# Edits to a minibinder against SlmA

The target was the nucleoid occlusion factor SlmA from Corynebacterium.

Target sequence: MVGRYSGPMSRKSATERRADALTAARRLIVEQGIEAASVRNVAAAAGMSAGSLRHIFPSHEDLFVALLEDAETTVGSRIGELIDRSRGGEDTDDVPADGSGCTPADRRRALALELLLQVEPVGGGDAGGRPTPAGGGTRSDLLAQLAVLTANPGNTRLAEVRRRTGQALDGLCLHVVRELLADTSADPAAVDVQATALELRLILDGTALRVLENSDFGEEQVRKFLAHTLDRLIPPS

Starting binder sequence: MTIAEAFDKLEELKEELVDAVYDDNDEEKKRRIKRKIKRLRDEVLRQAAEENDSDSALLRFMFNLFYGRFERYFED

Folding the sequences together gives this model.
């Protein structure tokens, strides 16, 4: 629908229009660059009037802030689901016949790996070339976020959103390190937990950039690499 | 309430608040939704304090970060 709807029967909700606009903006940014994400182009690609778009996003800054923030909520919900399942789902029927993954320590390490995978750009339809149905943390999401940030290096509002995201990623890494160290016989006073968590965080960042650089470095390669990384940083007992 | 249920509820309330702000412009509805979000935050923080483990500490920290981003909708 290229034309403008003015009838009430054809209206989408503000929530739906907001989601459509963000999807359109991400696609335009990734395919054509940040400058293609004008109000006119985003509105047209989302099937809404420029006035409707400006009602929801009065400025480009509002659109860009929303684009960055949208990925945070999706990742947070997925992380919460994984942790809640691990607490309530101690089911021995899922234990492999060879006993692998059957101890509480084995399950915590497996969970840690799955949590780290949620924040790498290997999820959704982008990995392996499939269409992206609604993927936060996908390759396209990261590319769009980087384009927004590099085009607006002095924007304090965008910087604050990114700072909050970085704090959450730091918290995830600290959580993973603490959980895995608790399963070892290592003296807690002998391990610099903060430095180990920072090292893990920097490895995640580098891994994400590697995924953007190399289409063959996908979910399986990232999973193997991060599993190796956890074993090196916090050796199993 | 599980932590996944709390995040799902927050997302649902966010959608309701966005619609109340941009479609309805209904001050009573906005106020009601804001109260629900505050109660949800308080419940999550209370449960996290009771459980006192690293999973709950992480989820409380992440929930507070996400709650903070709704601050512009709470100004009045």
């Amino acid at each position: 629908m290229v034309g403008r709807y003015s009838g009430p029967m054809s209206r989408k909700s503000a929530t739906e229009r907001r989601a459509d606009a963000l999807t359109a903006a991400r696609r335009l940014i990734v395919e054509q660059g940040i400058e293609a994400a004008s109000v006119r182009n985003v509105a047209a690609a989302a099937g809404m009037s420029a006035g409707s778009l400006r009602h929801i996003f009065p400025s480009h800054e509002d659109l860009f802030v929303a684009l960055l923030e949208d990925a945070e909520t999706t990742v947070g919900s997925r992380i919460g689901e994984l942790i809640d399942r691990s607490r309530g789902g101690e089911d021995t029927d899922d234990v492999p016949a060879d006993g692998s993954g059957c101890t509480p320590a084995d399950r915590r390490r497996a969970l840690a790996l799955e949590l780290l995978l949620q924040v790498e750009p290997v999820g959704g339809g982008d990995a392996g070339g499939r269409p992206t149905p609604a993927g936060g943390g996908t390759r396209s999401d990261l590319l769009a976020q980087l384009a927004v940030l590099t085009a607006n290096p002095g924007n304090t509002r965008l910087a604050e959103v990114r700072r909050r995201t970085g704090q959450a990623l730091d918290g995830l890494c600290l959580h993973v390190v603490r959980e895995l160290l608790a399963d070892t016989s290592a003296d807690p006073a002998a391990v610099d937990v903060q430095a180990t968590a920072l090292e893990l965080r920097l490895i995640l960042d580098g891994t994400a950039l590697r995924v953007l650089e190399n289409s063959d470095f996908g979910e399986e390669q990232v999973r193997k690499f991060l599993a190796h990384t956890l074993d090196r940083l916090i050796p199993p007992s | 309430m599980t932590i996944a249920e709390a995040f799902d509820k927050l997302e649902e309330l966010k959608e309701e608040l966005v619609d109340a702000v941009y479609d309805d412009n209904d001050e009573e509805k906005k106020r009601r939704i804001k109260r629900k979000i505050k109660r949800l935050r308080d419940e999550v923080l209370r449960q996290a304090a009771e459980e006192n483990d690293s999973d709950s500490a992480l989820l409380r920290f992440m929930f507070n970060l996400f709650y903070g981003r709704f601050e512009r909708y709470f100004e009045d």

All structures were modelled, and every effect on binding is a prediction rather than a measurement.

## A4Y, E11Q, L58W and Y73I

Binder A4 lay against target E81 and D84, E11 against target T73, and L58 against target L172 and H175; binder Y73 grazed target R18. In simulations, the edited design was predicted to bind far less favorably than the start, which remained the baseline. No reliable pose emerged, so crowding by tyrosine or tryptophan is only a possible explanation.

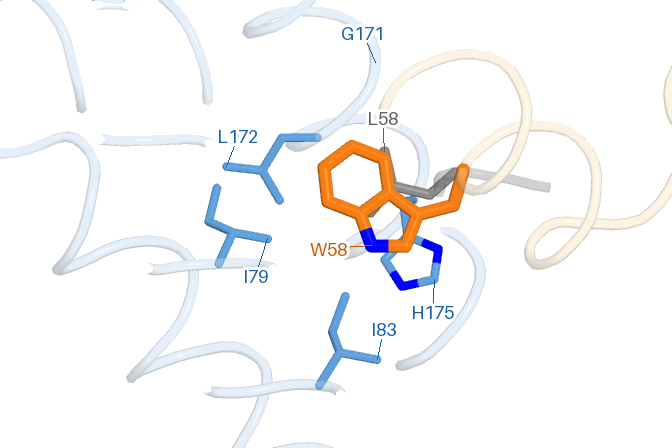
L58W near target I83, L172 and H175, with the old side chain gray, the new one orange and target residues blue. Here and below, any dashes link polar atoms that lie close in one sampled model; only those that persist from model to model count as bonds in the text.

## I3A

Binder I3, in the first helix, made a backbone hydrogen bond to target D84. The model suggested that alanine raised affinity, and this design became the baseline. A3 kept the bond and packed against target G80 and I83, while binder F7 also reached G80. The smaller side chain probably let the helices sit closer.

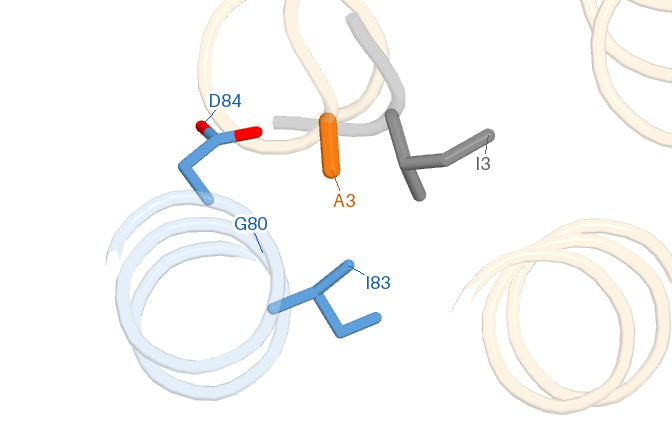
I3A with target G80, I83 and D84.

## A4I, L58Y and L59F

Binder A4 touched target E81 and D84. In the third helix, both leucines contacted target I83, and L58 also met target L115 and H175. Predicted affinity fell far below the baseline, and the edits were dropped. The complex could not be placed confidently; the added bulk may have been too much.

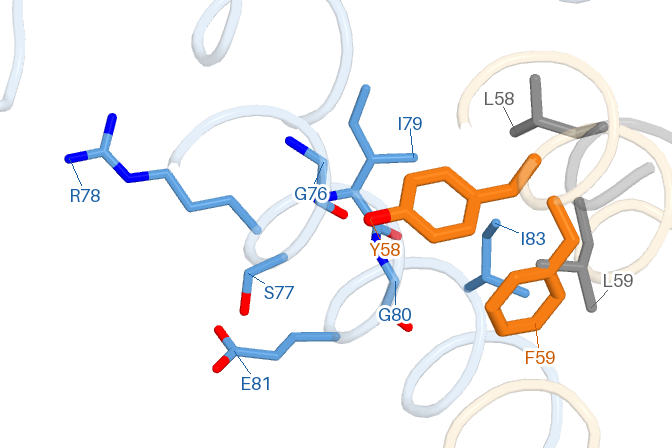
L58Y and L59F laid onto the earlier design's pose, near target I79, G80 and I83.

## L59V and R69Q

Binder L59 rested on target I83, while R69 contacted target E69 and formed a salt bridge with target E72. The prediction was enhanced binding, and both edits were carried forward. V59 only brushed I83, Q69 hydrogen-bonded to E72, and binder T2 gained a hydrogen bond to target D84. A neutral amide evidently could serve beside these acids, although neither edit was tested alone.

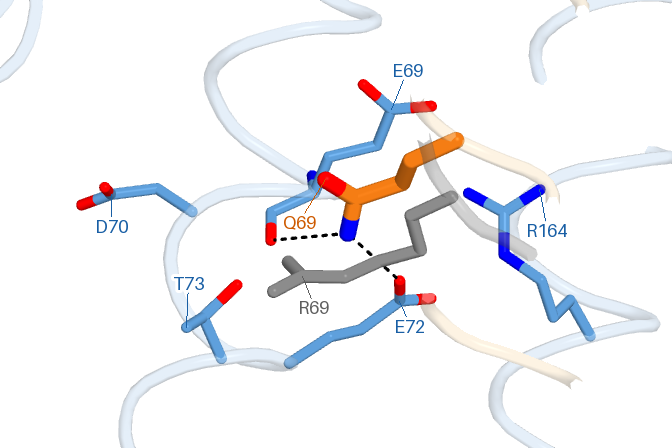
R69Q with target E69, E72 and T73.

## Y22I and R46K

Binder Y22 packed against target H55 and I56, whereas R46 had no lasting target contact. With these edits in place, the binder underperformed the baseline in the model, and neither was kept. I22 retained the contacts and added target A14, and K46 remained unengaged, leaving the decline unexplained.

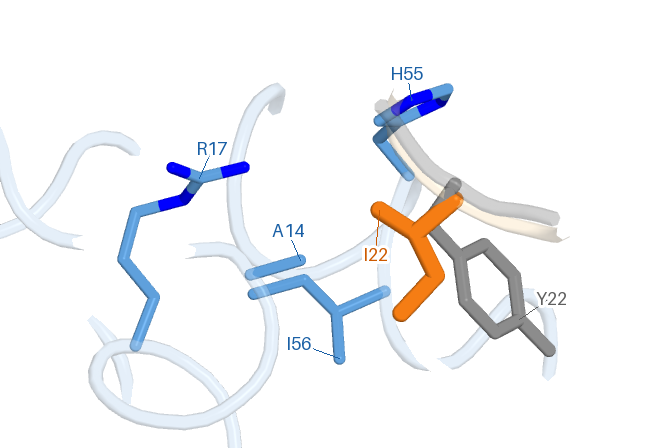
Y22I with target A14, H55 and I56.

## D8E and Q69R

Binder D8 hydrogen-bonded to target S77, and Q69 to target E72 and the E69 backbone. Predicted binding worsened, so the baseline stood. R69 regained its salt bridge with E72, but E8 lost the S77 bond and approached target E81. Repulsion between those glutamates may have contributed.

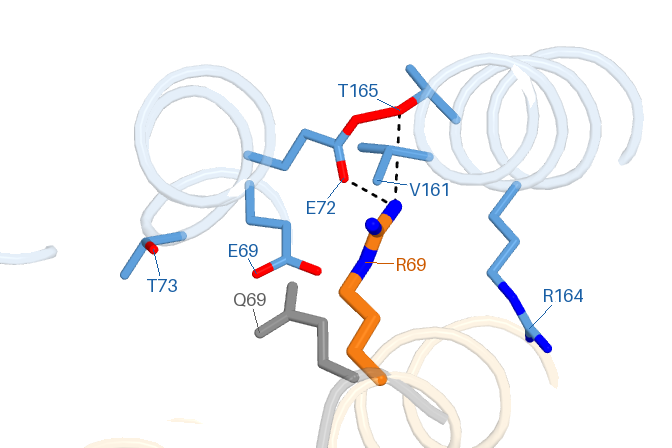
Q69R with target E69, E72 and T165.

## K14R and Q69H

Binder K14 lay near the similarly charged target R18, and Q69 bonded to target E69 and E72. In simulations, this design was predicted to bind less favorably and was discarded. R14 left the charge conflict unresolved, while H69 kept the E72 bond but lost the one to the E69 backbone. The rigid ring perhaps reached its partners less easily than glutamine.

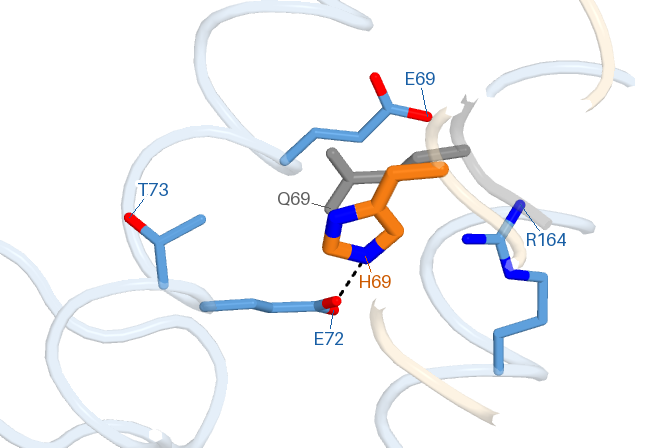
Q69H with target E69 and E72.

## A4D and R72K

Binder A4 sat against target E81 and D84, and R72 barely reached target E160. The model suggested lower affinity, leaving the baseline unchanged. D4 brought negative charge beside E81 and D84, K72 brought positive charge near target R18, and binder D8 lost its bond to target S77. Either repulsion could have been costly.

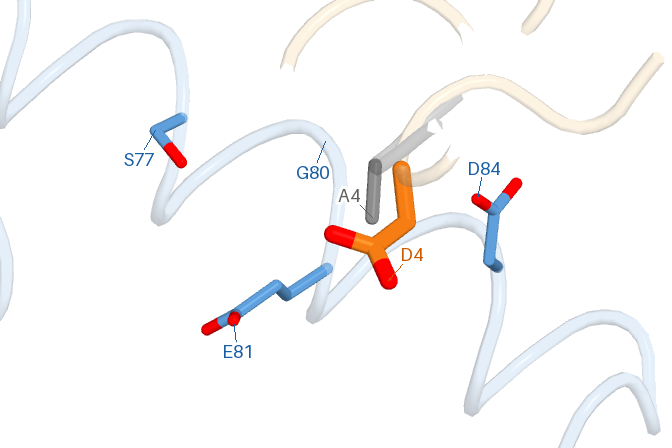
A4D with target S77, E81 and D84.

## K14E, D19V, S56K and Q69R

Binder K14 neighbored target R18, D19 hydrogen-bonded to target A14 and T15, S56 skimmed target R87, and Q69 bonded to target E69 and E72. Computed affinity declined sharply, and none of the edits was retained. E14 gained a salt bridge with R18, but V19 lost the aspartate's bonds, K56 pressed against the positive R87, and binder E51 lost its bridge to R87. These costs probably outweighed the new ion pair.

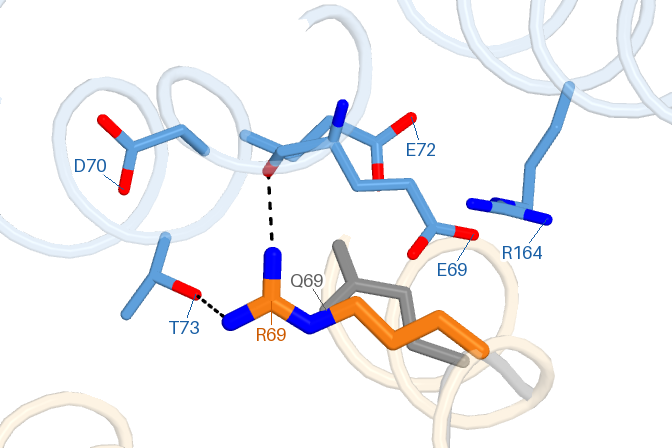
Q69R with target E69, E72 and T73.

## E15N, Y22A, L58N and F66M

Binder E15 touched target T15, Y22 target H55 and I56, L58 target L172 and H175, and F66 target E72, G76 and A168. The prediction was greatly reduced binding, and the baseline stayed. N15 preserved its contacts, but A22 kept only a backbone bond, N58 left L172 while hydrogen-bonding to H175, and M66 left E72 and A168. Lost nonpolar packing was a plausible cause.

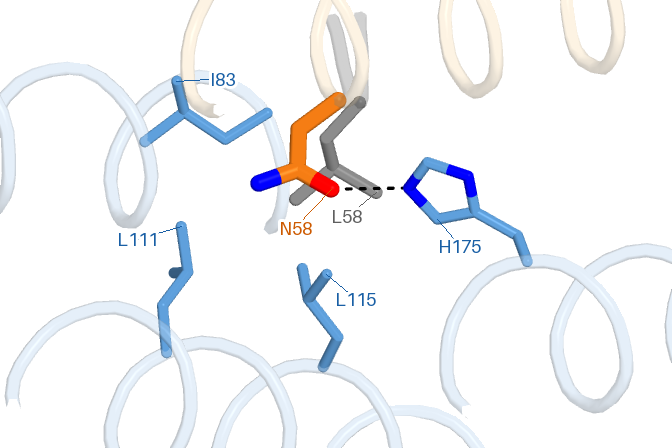
L58N near target I83 and H175, with the old binder laid onto the new pose.

## F7L, D55R, Q69N and R72D

Binder F7 covered target G76 and S77, D55 hydrogen-bonded to target H175 near E179, Q69 bonded to target E69 and E72, and R72 grazed target E160. With these edits, the binder fell far short of the baseline in the model and was set aside. Without a dependable pose the cause was unclear, though R55 might have been repelled by target R87.

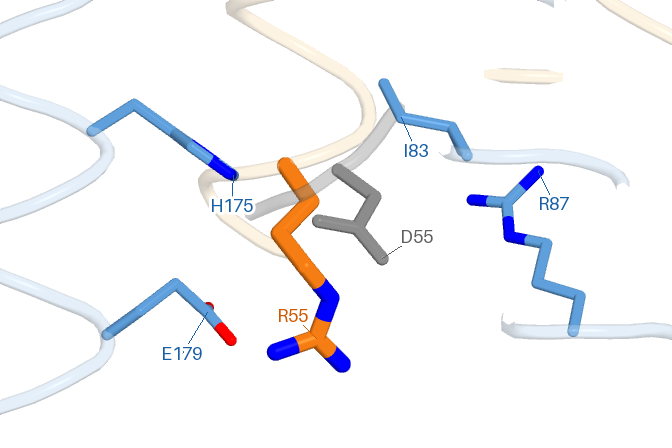
D55R laid onto the earlier design's pose, near target R87, H175 and E179.

## D23W and F66M

Binder D23 formed a salt bridge with target R17 and a hydrogen bond to the target A14 backbone; F66 lay on target E72, G76 and A168. Modelled binding weakened, and both edits were dropped. W23 touched target H55 instead, M66 touched only target T73, and binder V18 lost packing against target A14 and R18. Giving up the aspartate's polar contacts may have loosened this end of the helix.

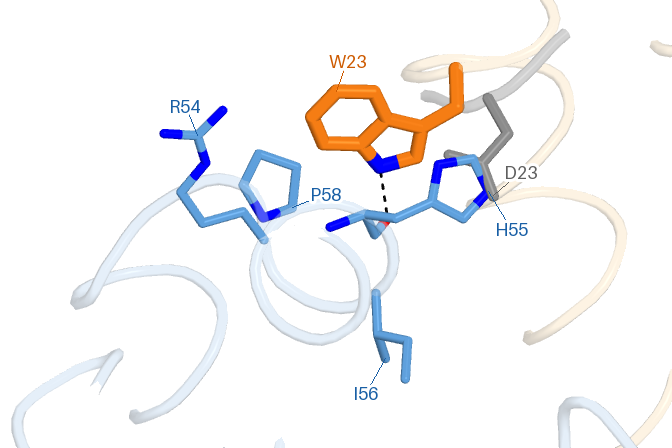
D23W near target H55 and P58, with the old binder laid onto the new pose.

## Y22I, F61Q and F66L

Binder Y22 contacted target H55 and I56, F61 target Q167 and G171, and F66 target E72, G76 and A168. In simulations, this design was predicted to bind more favorably and became the baseline. I22 packed on target A14 and I56, Q61 on G171 and L66 on E72, while binder E71 gained a salt bridge with target R164. Smaller side chains may have let the third helix resettle. Y22I had also appeared in a design predicted to be weaker, so its own effect remained uncertain.

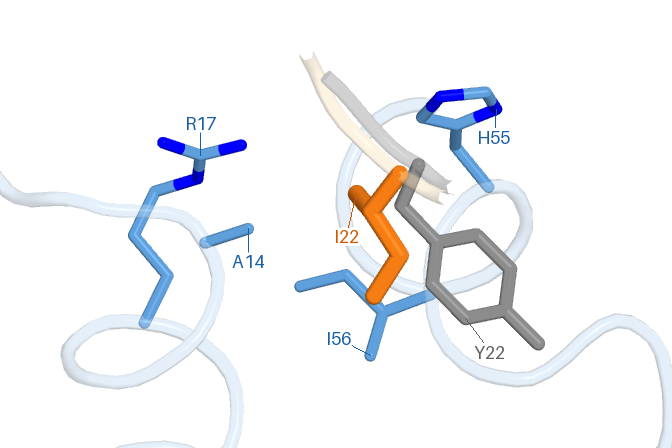
Y22I with target A14, H55 and I56.

## E51D, S54A, L58K and Q61E

Binder E51 paired with target R87, S54 hydrogen-bonded to target H175 and E179, L58 packed on target I83, L172 and H175, and Q61 touched target G171. The model suggested much lower affinity, and the baseline held. No trustworthy pose was obtained. Placing lysine in a largely nonpolar site and removing the serine hydroxyl were possible liabilities.

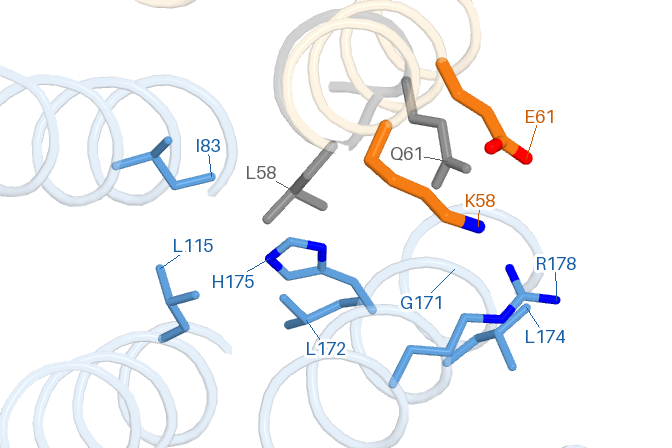
L58K and Q61E near target I83, G171, L172 and H175.

## A4S, E15G, K30V and Y73W

Binder A4 met target E81 and D84, and E15 met target T15; binder K30 and Y73 had no persistent target contacts. Predicted affinity improved, and all four edits were carried forward. S4 added a hydrogen bond to D84, G15 kept the backbone bond to T15, and V30 and W73 remained unengaged. A small, neutral hydroxyl plausibly suited the acidic patch, but its contribution was not isolated.

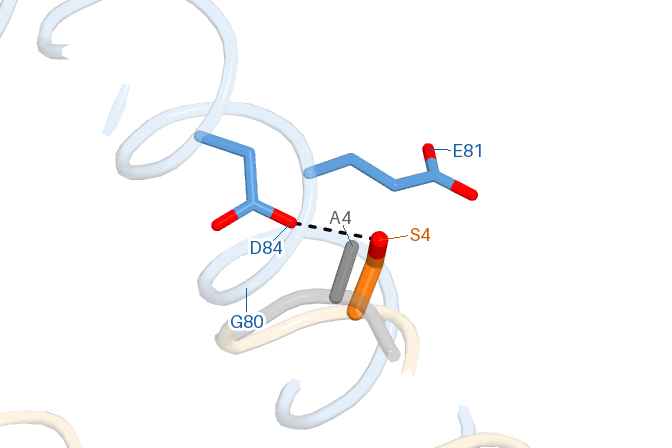
A4S with target G80, E81 and D84.

## L17A and M62I

Binder L17 made no stable target contact, and M62 packed against target I79. The prediction was stronger binding, and both edits were kept. A17 stayed off the interface, I62 still met I79, and binder Q69 gained a hydrogen bond to target T73. The less flexible isoleucine may have fitted well, but the contacts did not settle the reason.

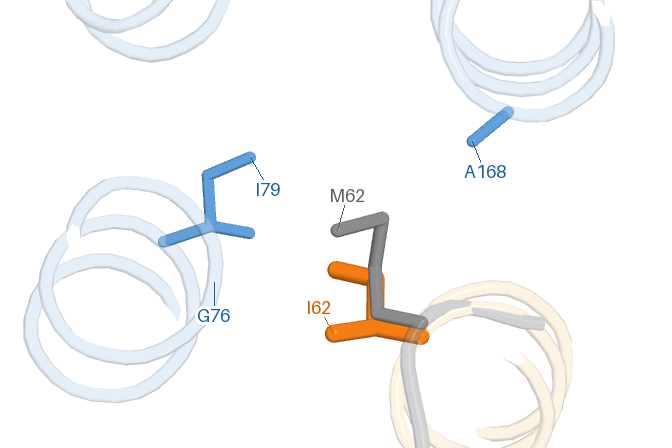
M62I with target G76, I79 and A168.

## Final design and the target's preferences

This last design was the best overall, with a confidently modelled interface and far better predicted binding than the start.

Final binder sequence: MTASEAFDKLEELKGEAVDAVIDDNDEEKVRRIKRKIKRLRDEVLRQAAEENDSDSALVRQIFNLLYGQFERWFED

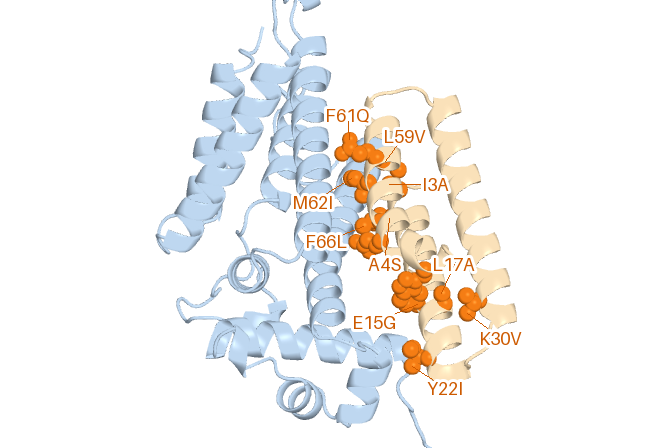
The final complex, with the target pale blue, the binder pale orange and side chains differing from the start as orange spheres.

The predictions favored a nonpolar center of moderate bulk: binder F7 over target G76 and G80, L58 against target I83, L172 and H175, V59 against target I83, and I62 against target I79. Near target G80 and D84, they favored alanine at binder position 3, the only edit tested alone, and a small, uncharged residue at position 4.

Around this center, the favored designs kept polar partners: binder D19 for target T15, D23 for target R17, E51 for target R87, S54 for target E179, and glutamine at 69 for target E69, E72 and T73. Binder I22 and L66 supplied further packing without aromatic rings.

The predictions argued against added acids near target E81 and D84, added bases near target R87, and removal of the aspartates at binder positions 19 and 23. Every design replacing binder L58, whether with an aromatic, polar or charged residue, was predicted to bind far worse, although each also carried other edits.